Side-chain changes in a minibinder designed against a DUF1643 protein

The target is a DUF1643 domain-containing protein from Synechococcaceae, and the sequence used may represent a single domain. Its site is a patch of loops and helical segments in which arginines border proline, leucine and tyrosine side chains.

Target: MPHTRFGAQFSPCGLYRWTLHRAWDPARPRLLFIGLNPSRADAERNDPTLRRLTGFAQTWGFGCLEVVNLFGRCSASPAVLRRCSDPIGPDNDHWLRQGLARLQPQAGDALWLGWGNGGVWRQRDQQVLALLAAKLPADLPLWAIGLTASGQPRHPLYAPAAAQPLLLQHPGAVLRLATR

Starting binder: HHHHHRSRAELEREMREDLAALEGAIEDFLLDMKDEMAADDEEDGEENAAEMLEGFLAYLPDWLEWFLKKYFGLV

Predicted structure:
Amino acid sequence: MPHTRFGAQFSPCGLYRWTLHRAWDPARPRLLFIGLNPSRADAERNDPTLRRLTGFAQTWGFGCLEVVNLFGRCSASPAVLRRCSDPIGPDNDHWLRQGLARLQPQAGDALWLGWGNGGVWRQRDQQVLALLAAKLPADLPLWAIGLTASGQPRHPLYAPAAAQPLLLQHPGAVLRLATR
Amino acid sequence: HHHHHRSRAELEREMREDLAALEGAIEDFLLDMKDEMAADDEEDGEENAAEMLEGFLAYLPDWLEWFLKKYFGLV
């Protein structure tokens, strides 16, 4: 039985988590998830949030999950995050770009968005959508569990276990479900 | 050396951080729920809200079990 591999990259000060990854089947595609912000500074394999994301990725047929975020600052609460002088962090966009660069559409890789309505704060959703519009290959699937009424990608933490990903159009100024 | 064992202070800090993370998840859930309850299409909003609630109610017991195991050795 091969090991599930874990890893994470933190800032030297430990206040930011740039990326977290988990791999369990190298024969299956990679899934990149973009969330709101890390809630913890370390990579814990039994974390219920990570277990939930991994469960979805496994059910959907992926063998690797990487997590990046709109904001890199590890935060105890939204109030603490809002009081941080630099909630994004100096290297967060670099790690977003690196995660995107690893995705190969021909291998079945995909991008999964789930930052919720909180992503509108400081227009961070717009900054990352612009980055995706510039960098995401046109044939790479873009998924979300759903869109909120305000058009933000739903956070998967409160989605039913049987939830299926919905395909989105290639990103523009707003997110839209793909036509059949 | 603190690297081999967590001090009482380190465990208390980690516990506070984990509790604050749950608070954050609740706040995010309520923000998104408020949006669904205000949706122009009331039928879609009610269906989406029910799905979100189902998911969150499944998450909370898992979180509690993990928290109790981590800090109290229970279960």

The 75-residue binder meets the site with two helices. All structures and binding outcomes here come from computation, not experiment. Each candidate is built on and compared with the baseline, the best design up to that point. Mutations are always in the binder, and the residues they are said to contact belong to the target.

The first candidate carries N48V in helix 2, where Asn48 rests against target Arg154. Versus the baseline, it is predicted to bind far better, and N48V is carried forward. Val48 only grazes Arg154, but binder Phe56 gains a backbone hydrogen bond with target Leu157. The benefit may be indirect, perhaps through how helix 2 settles against the target.

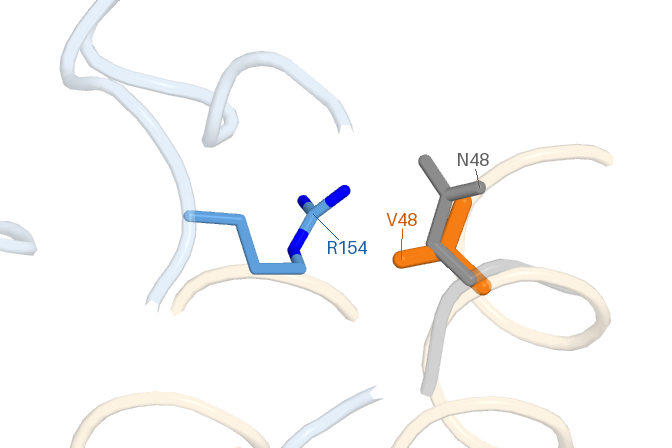
N48V beside target Arg154, with the old side chain gray, the new one orange and target residues blue. The close-ups each come from a single predicted structure, whose polar contacts are dashed; the discussion ignores those that don't recur across predictions.

Next come E17R, D18Q, A21G and E36Y in helix 1. Glu17 and Asp18 form salt bridges with target Arg40, Ala21 touches Ala76, and Glu36 pairs with Arg154 and hydrogen-bonds to the Ala149 backbone. The set severely impairs predicted binding, and no reliable complex emerges. Removing three acids that face arginines is a plausible cause.

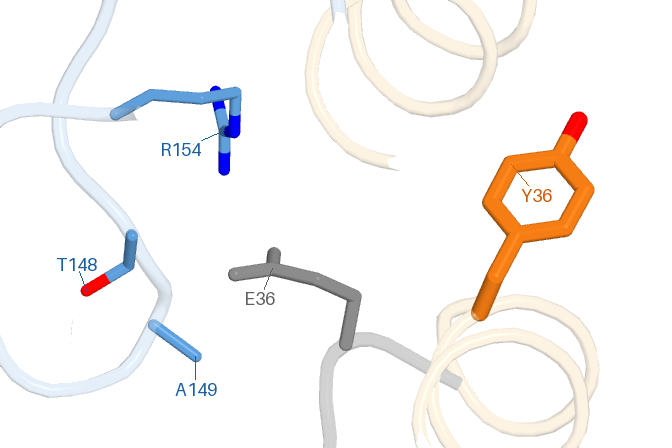
E36Y laid onto the earlier design's pose, with target Thr148, Ala149 and Arg154.

Another candidate combines D18H, E36R, E51F and K70E. Asp18 and Glu36 hold their salt bridges, Glu51 brushes target Pro160, and Lys70 lies near the like-charged Arg40. The computed call is much weaker binding, without a dependable pose. Arg36 would face target Arg154, and any relief of repulsion by Glu70 is not enough to rescue the set.

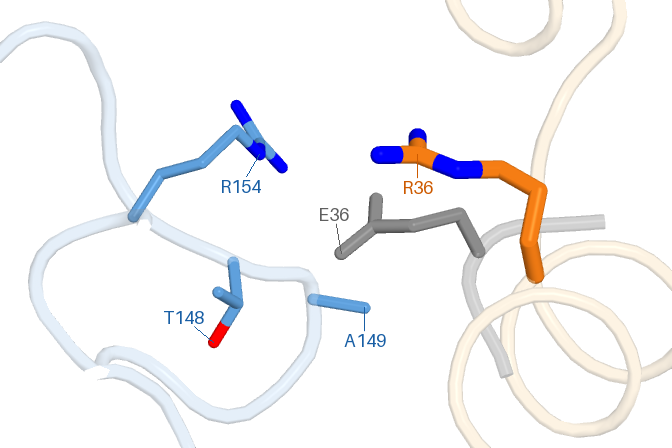
E36R laid onto the earlier design's pose, with target Thr148, Ala149 and Arg154.

L11I, Y59F and D62E follow. Leu11 has no lasting contact, Tyr59 lies on target Pro48 and Leu157, and Asp62 skims Pro48, Arg51 and Arg52. Swapping these in gives a far weaker predicted binder. Phe59 keeps both partners, although binder Phe56 loses its backbone bond. The contacts hardly explain so large a drop.

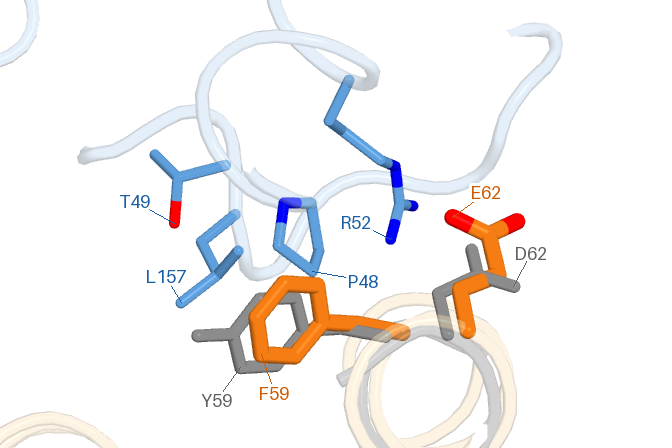
Y59F and D62E with target Pro48, Thr49, Arg52 and Leu157.

The next set is E14V, A20V, E36G and Y59L. Glu14 lightly touches target Arg40 and Ala20 lightly touches Ala76 and Ser77, while Glu36 and Tyr59 engage Arg154 and Pro48, respectively. Relative to the baseline, predicted binding is far worse, and the binder cannot be placed with confidence. Glycine removes a salt bridge and favors helices poorly, and leucine lacks the flat ring, so either may contribute.

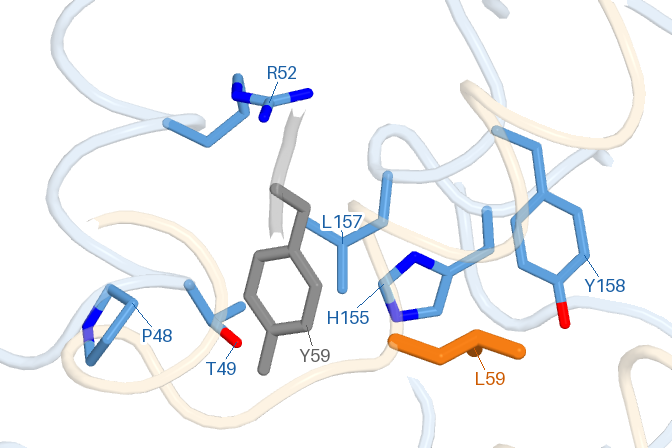
Y59L laid onto the earlier design's pose, with target Pro48, Thr49, Arg52, His155, Leu157 and Tyr158.

E14K, D28Q and D35E alter marginal contacts: Glu14 with target Arg40, Asp28 with Pro78 and Tyr158, and Asp35 with Asn117 and Ala149. Together they sharply reduce modelled binding. Glu35 gains hydrogen bonds to Asn117 and Ser150, Gln28 stays peripheral, and Lys14 loses touch. Making the binder less negative beside a basic site may outweigh the new bonds.

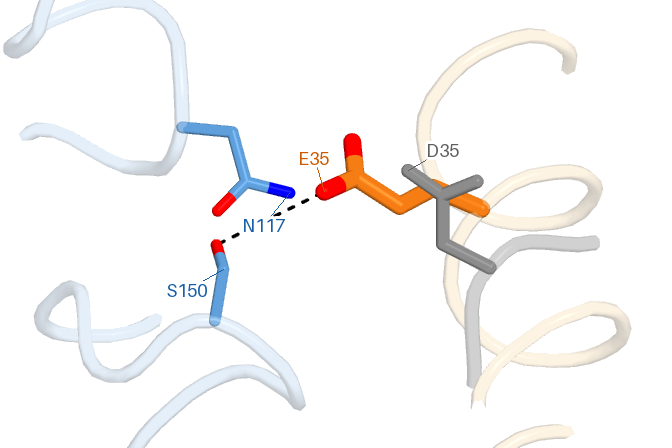
D35E with target Asn117 and Ser150.

D28L alone replaces the aspartate that skirts target Pro78 and Tyr158. Predicted binding is weakened. Leu28 settles on Pro78, but binder Ala21, Glu54 and Phe56 lose contacts with target Ala76, Pro160 and Leu157. A better local fit apparently comes at a cost elsewhere.

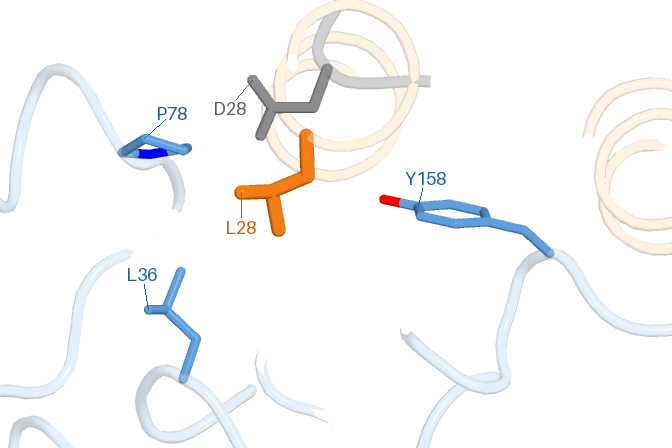
D28L with target Leu36, Pro78 and Tyr158.

D28L then appears with A25H, E47R and Y59F. Ala25 and Glu47 make no stable contact, Asp28 grazes target Pro78, and Tyr59 covers Pro48 and Leu157. With these four, the design is expected to bind better and becomes the baseline. His25 reaches target Leu157, Leu28 touches both Leu36 and Pro78, Phe59 keeps the tyrosine's partners, and Arg47 stays clear. The nonpolar contact appears broader. No single mutation can be credited, but the value of Leu28 seems to depend on its neighbors.

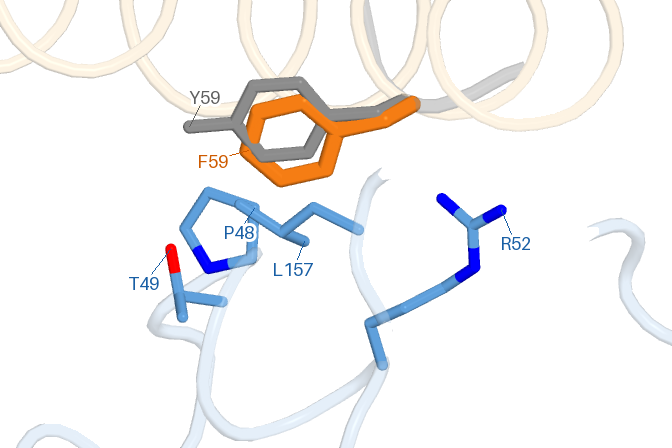
Y59F with target Pro48, Thr49, Arg52 and Leu157.

E27V changes a helix 1 glutamate that lies against target Pro78 and forms a salt bridge with Arg82. Against the baseline, it is predicted to bind far worse. Val27 makes no sustained contact, and binder Leu28 and Leu31 slip off target Leu36 and Asn117. The long acidic side chain probably anchors this stretch, whereas valine is short and uncharged.

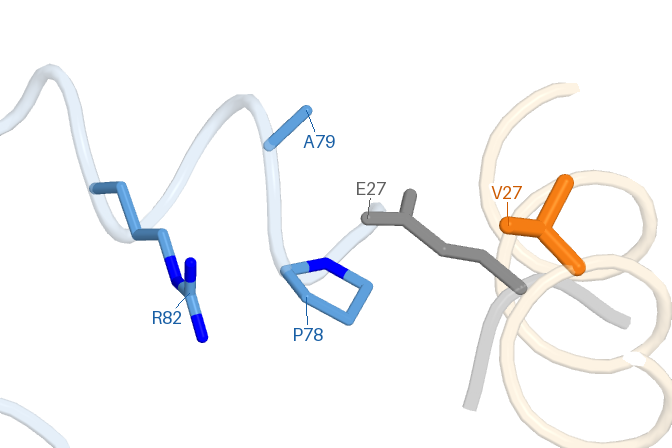
E27V with target Pro78, Ala79 and Arg82.

A20E lengthens an alanine that just reaches target Ala76 and Ser77. It leaves modelled binding about the same, and the baseline stands. Glu20 touches both residues and hydrogen-bonds to Ser77. Such a bond may only replace one made with water.

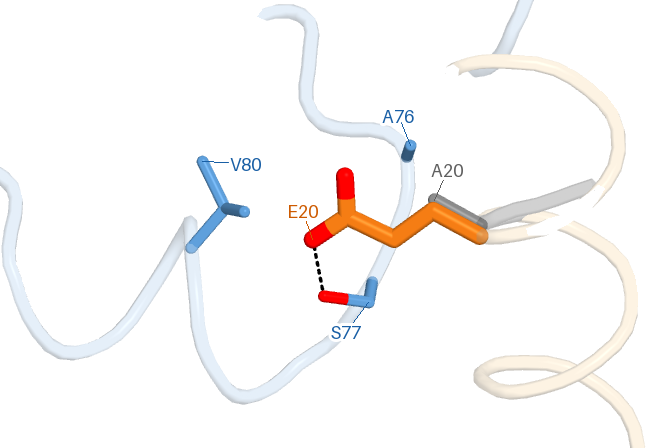
A20E with target Ala76, Ser77 and Val80.

A21I, D35L and W63F are tested together. Ala21 sits on target Ala76, Asp35 now hydrogen-bonds to Asn117, Ser150 and the Ala149 and Ser150 backbone, and Trp63 sits on Pro48. The prediction is weaker binding. Ile21 adds contact with Arg40 and Phe63 retains Pro48, but Leu35 merely leans on Asn117. The likeliest cost is that leucine cannot accept hydrogen bonds.

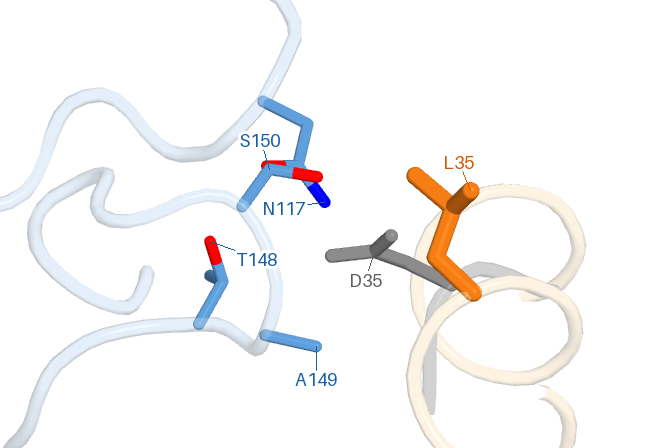
D35L with target Asn117, Thr148, Ala149 and Ser150.

E14D, E36I and W66I come next. Glu14 grazes target Arg40, Glu36 bonds to Ala149 and Arg154, and Trp66 hydrogen-bonds to Glu44 while covering Asn46 and Pro48. These substitutions yield a much weaker binder in the model. Asp14 gains a salt bridge with Arg40, but Ile36 scarcely reaches Arg154, and Ile66 keeps its packing without the hydrogen bond. Binder Asp32 also loses contacts with target Asn117, suggesting that this end of helix 1 loosens.

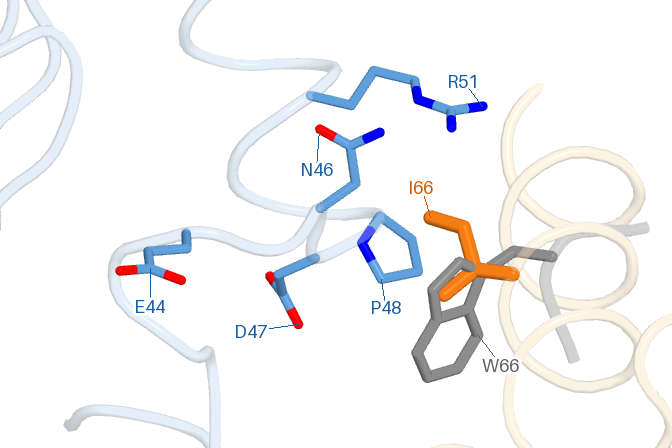
W66I with target Glu44, Asn46, Asp47, Pro48 and Arg51.

D62E alone extends a helix 2 aspartate that brushes target Pro48. It is predicted to bind about as well as the baseline and is not retained. Glu62 only skims Arg52, consistent with a peripheral position that tolerates either acid.

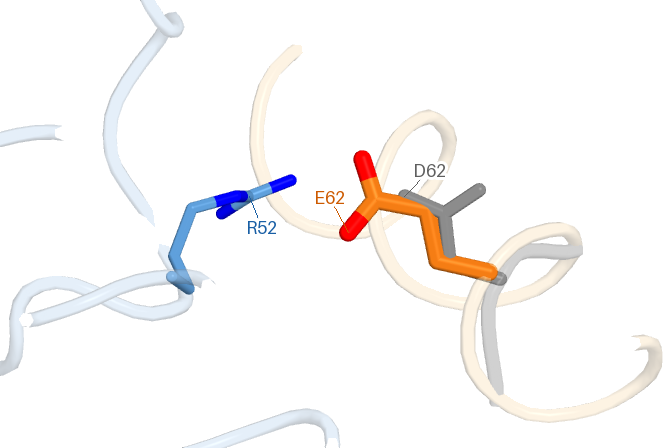
D62E with target Arg52.

A further candidate carries D32P, E36D, E51T and F56M. Asp32 hydrogen-bonds to target Asn117, Glu36 pairs with Arg154, Glu51 rests on Pro160, and Phe56 contacts Leu157 and Tyr158. The combination greatly impairs computed binding, leaving no trustworthy pose. Proline probably distorts helix 1 as well as removing hydrogen bonds, and the shorter Asp36 may not reach its partner.

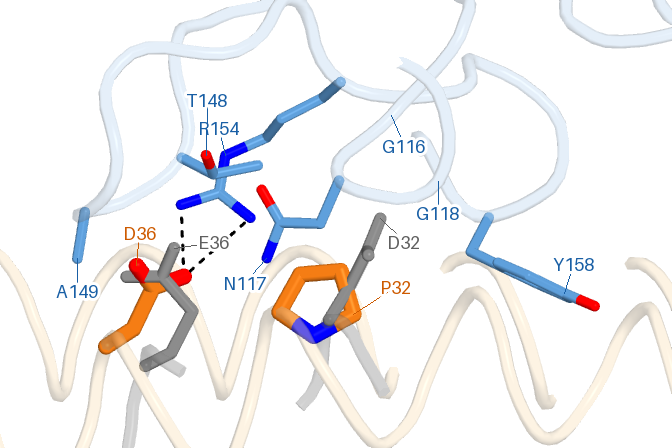
D32P and E36D with target Gly116, Asn117, Gly118, Thr148, Ala149, Arg154 and Tyr158.

G55F places a ring in helix 2 where the Gly55 backbone hydrogen-bonds to target Arg52. Predicted binding is much weakened. Phe55 contacts Tyr158, but the Arg52 bond disappears, and binder Asp32 and Asp35 lose hydrogen bonds to target Asn117. Glycine likely allows a close approach that a bulky side chain prevents.

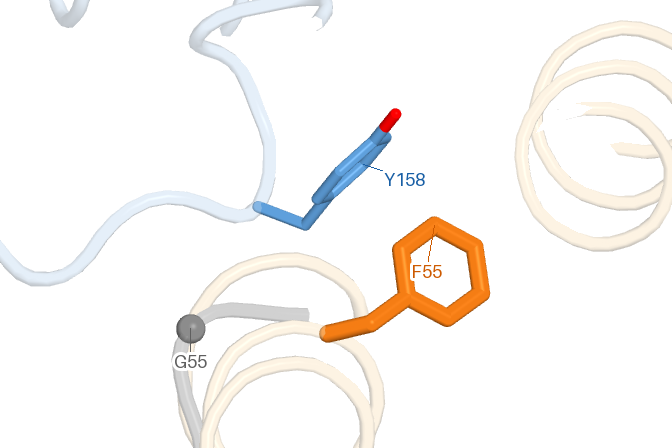
G55F with target Tyr158, the old binder laid onto the new pose.

A20E is next combined with P61E and Y71H. Ala20 grazes target Ala76 and Ser77, while Pro61 and Tyr71 have no consistent contact. With these swaps the binder is predicted to be stronger, and all three are kept. Glu20 rests on Ala76, and Glu61 and His71 remain off the target. Binder Met52, Phe59 and Trp66 gain contacts with target Arg154, Arg52 and Arg40, respectively. Because A20E alone changed little, the other mutations probably matter. Removing proline may regularize helix 2, although no candidate isolates this.

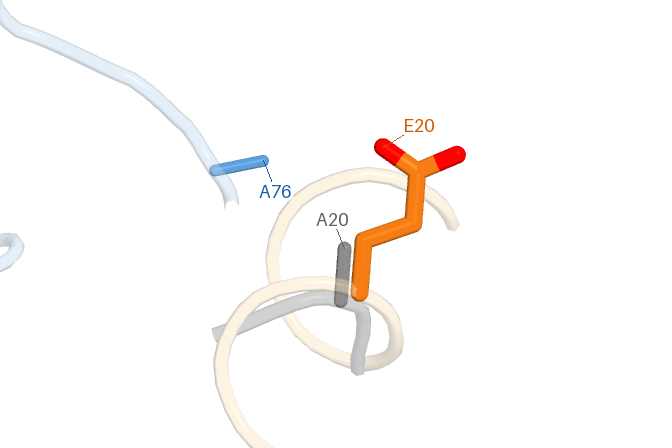
A20E with target Ala76.

D18H, E51T, E54R and F56V form another set. Asp18 pairs with target Arg40, Glu51 and Glu54 flank Pro160, and Phe56 engages Leu157 and Tyr158. Compared with the baseline, this candidate is expected to bind far worse. His18 trades the salt bridge for a hydrogen bond to Glu44, Thr51 keeps Pro160, Arg54 disengages, and Val56 touches Tyr158 without the Leu157 backbone bond. Lost negative charge and two helix-disfavoring, beta-branched residues are plausible causes.

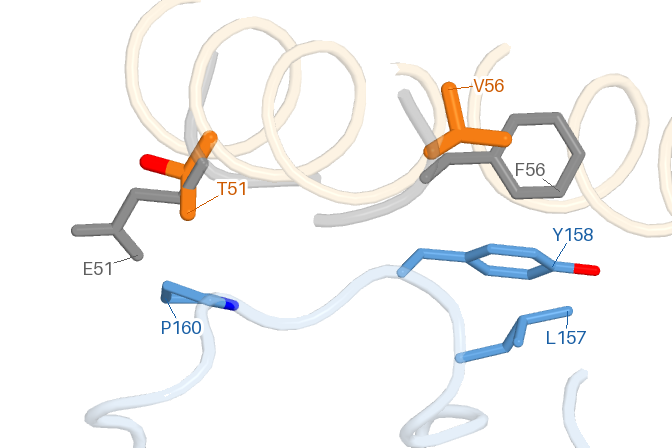
E51T and F56V with target Leu157, Tyr158 and Pro160.

The best design overall carries A20E, A25H, D28L, E47R, N48V, Y59F, P61E and Y71H. It has a confidently modelled interface and is predicted to bind far better than the starting design.

Final binder: HHHHHRSRAELEREMREDLEALEGHIELFLLDMKDEMAADDEEDGERVAAEMLEGFLAFLEDWLEWFLKKHFGLV

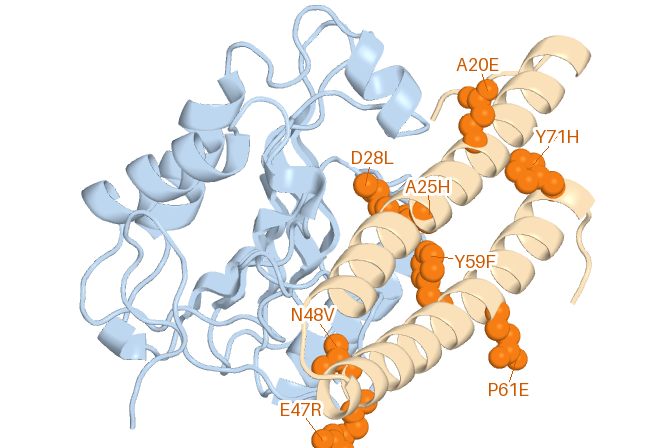
The final complex, with the target pale blue, the binder pale orange and side chains that differ from the start as orange spheres.

For this target, the predictions favor acids along helix 1: binder Glu17 and Asp18 opposite target Arg40, Glu27 opposite Arg82, and Glu36 opposite Arg154. Of these, only Glu27 is tested alone, but every set that replaces Glu36 fares far worse. Binder Asp32 and Asp35 supply hydrogen-bond acceptors for target Asn117 and Ser150. The nonpolar part of the interface uses binder Leu28, in the context of its accompanying mutations, against target Leu36 and Pro78, and aromatic rings at binder positions 56, 59, 63 and 66 against target Tyr158, Leu157 and Pro48. The predictions also prefer valine to asparagine at binder position 48 and glycine to phenylalanine at 55. They argue against bulk at 55, against removing or reversing the acids that face arginines, and, more tentatively, against nonpolar residues at 35 and proline within either helix.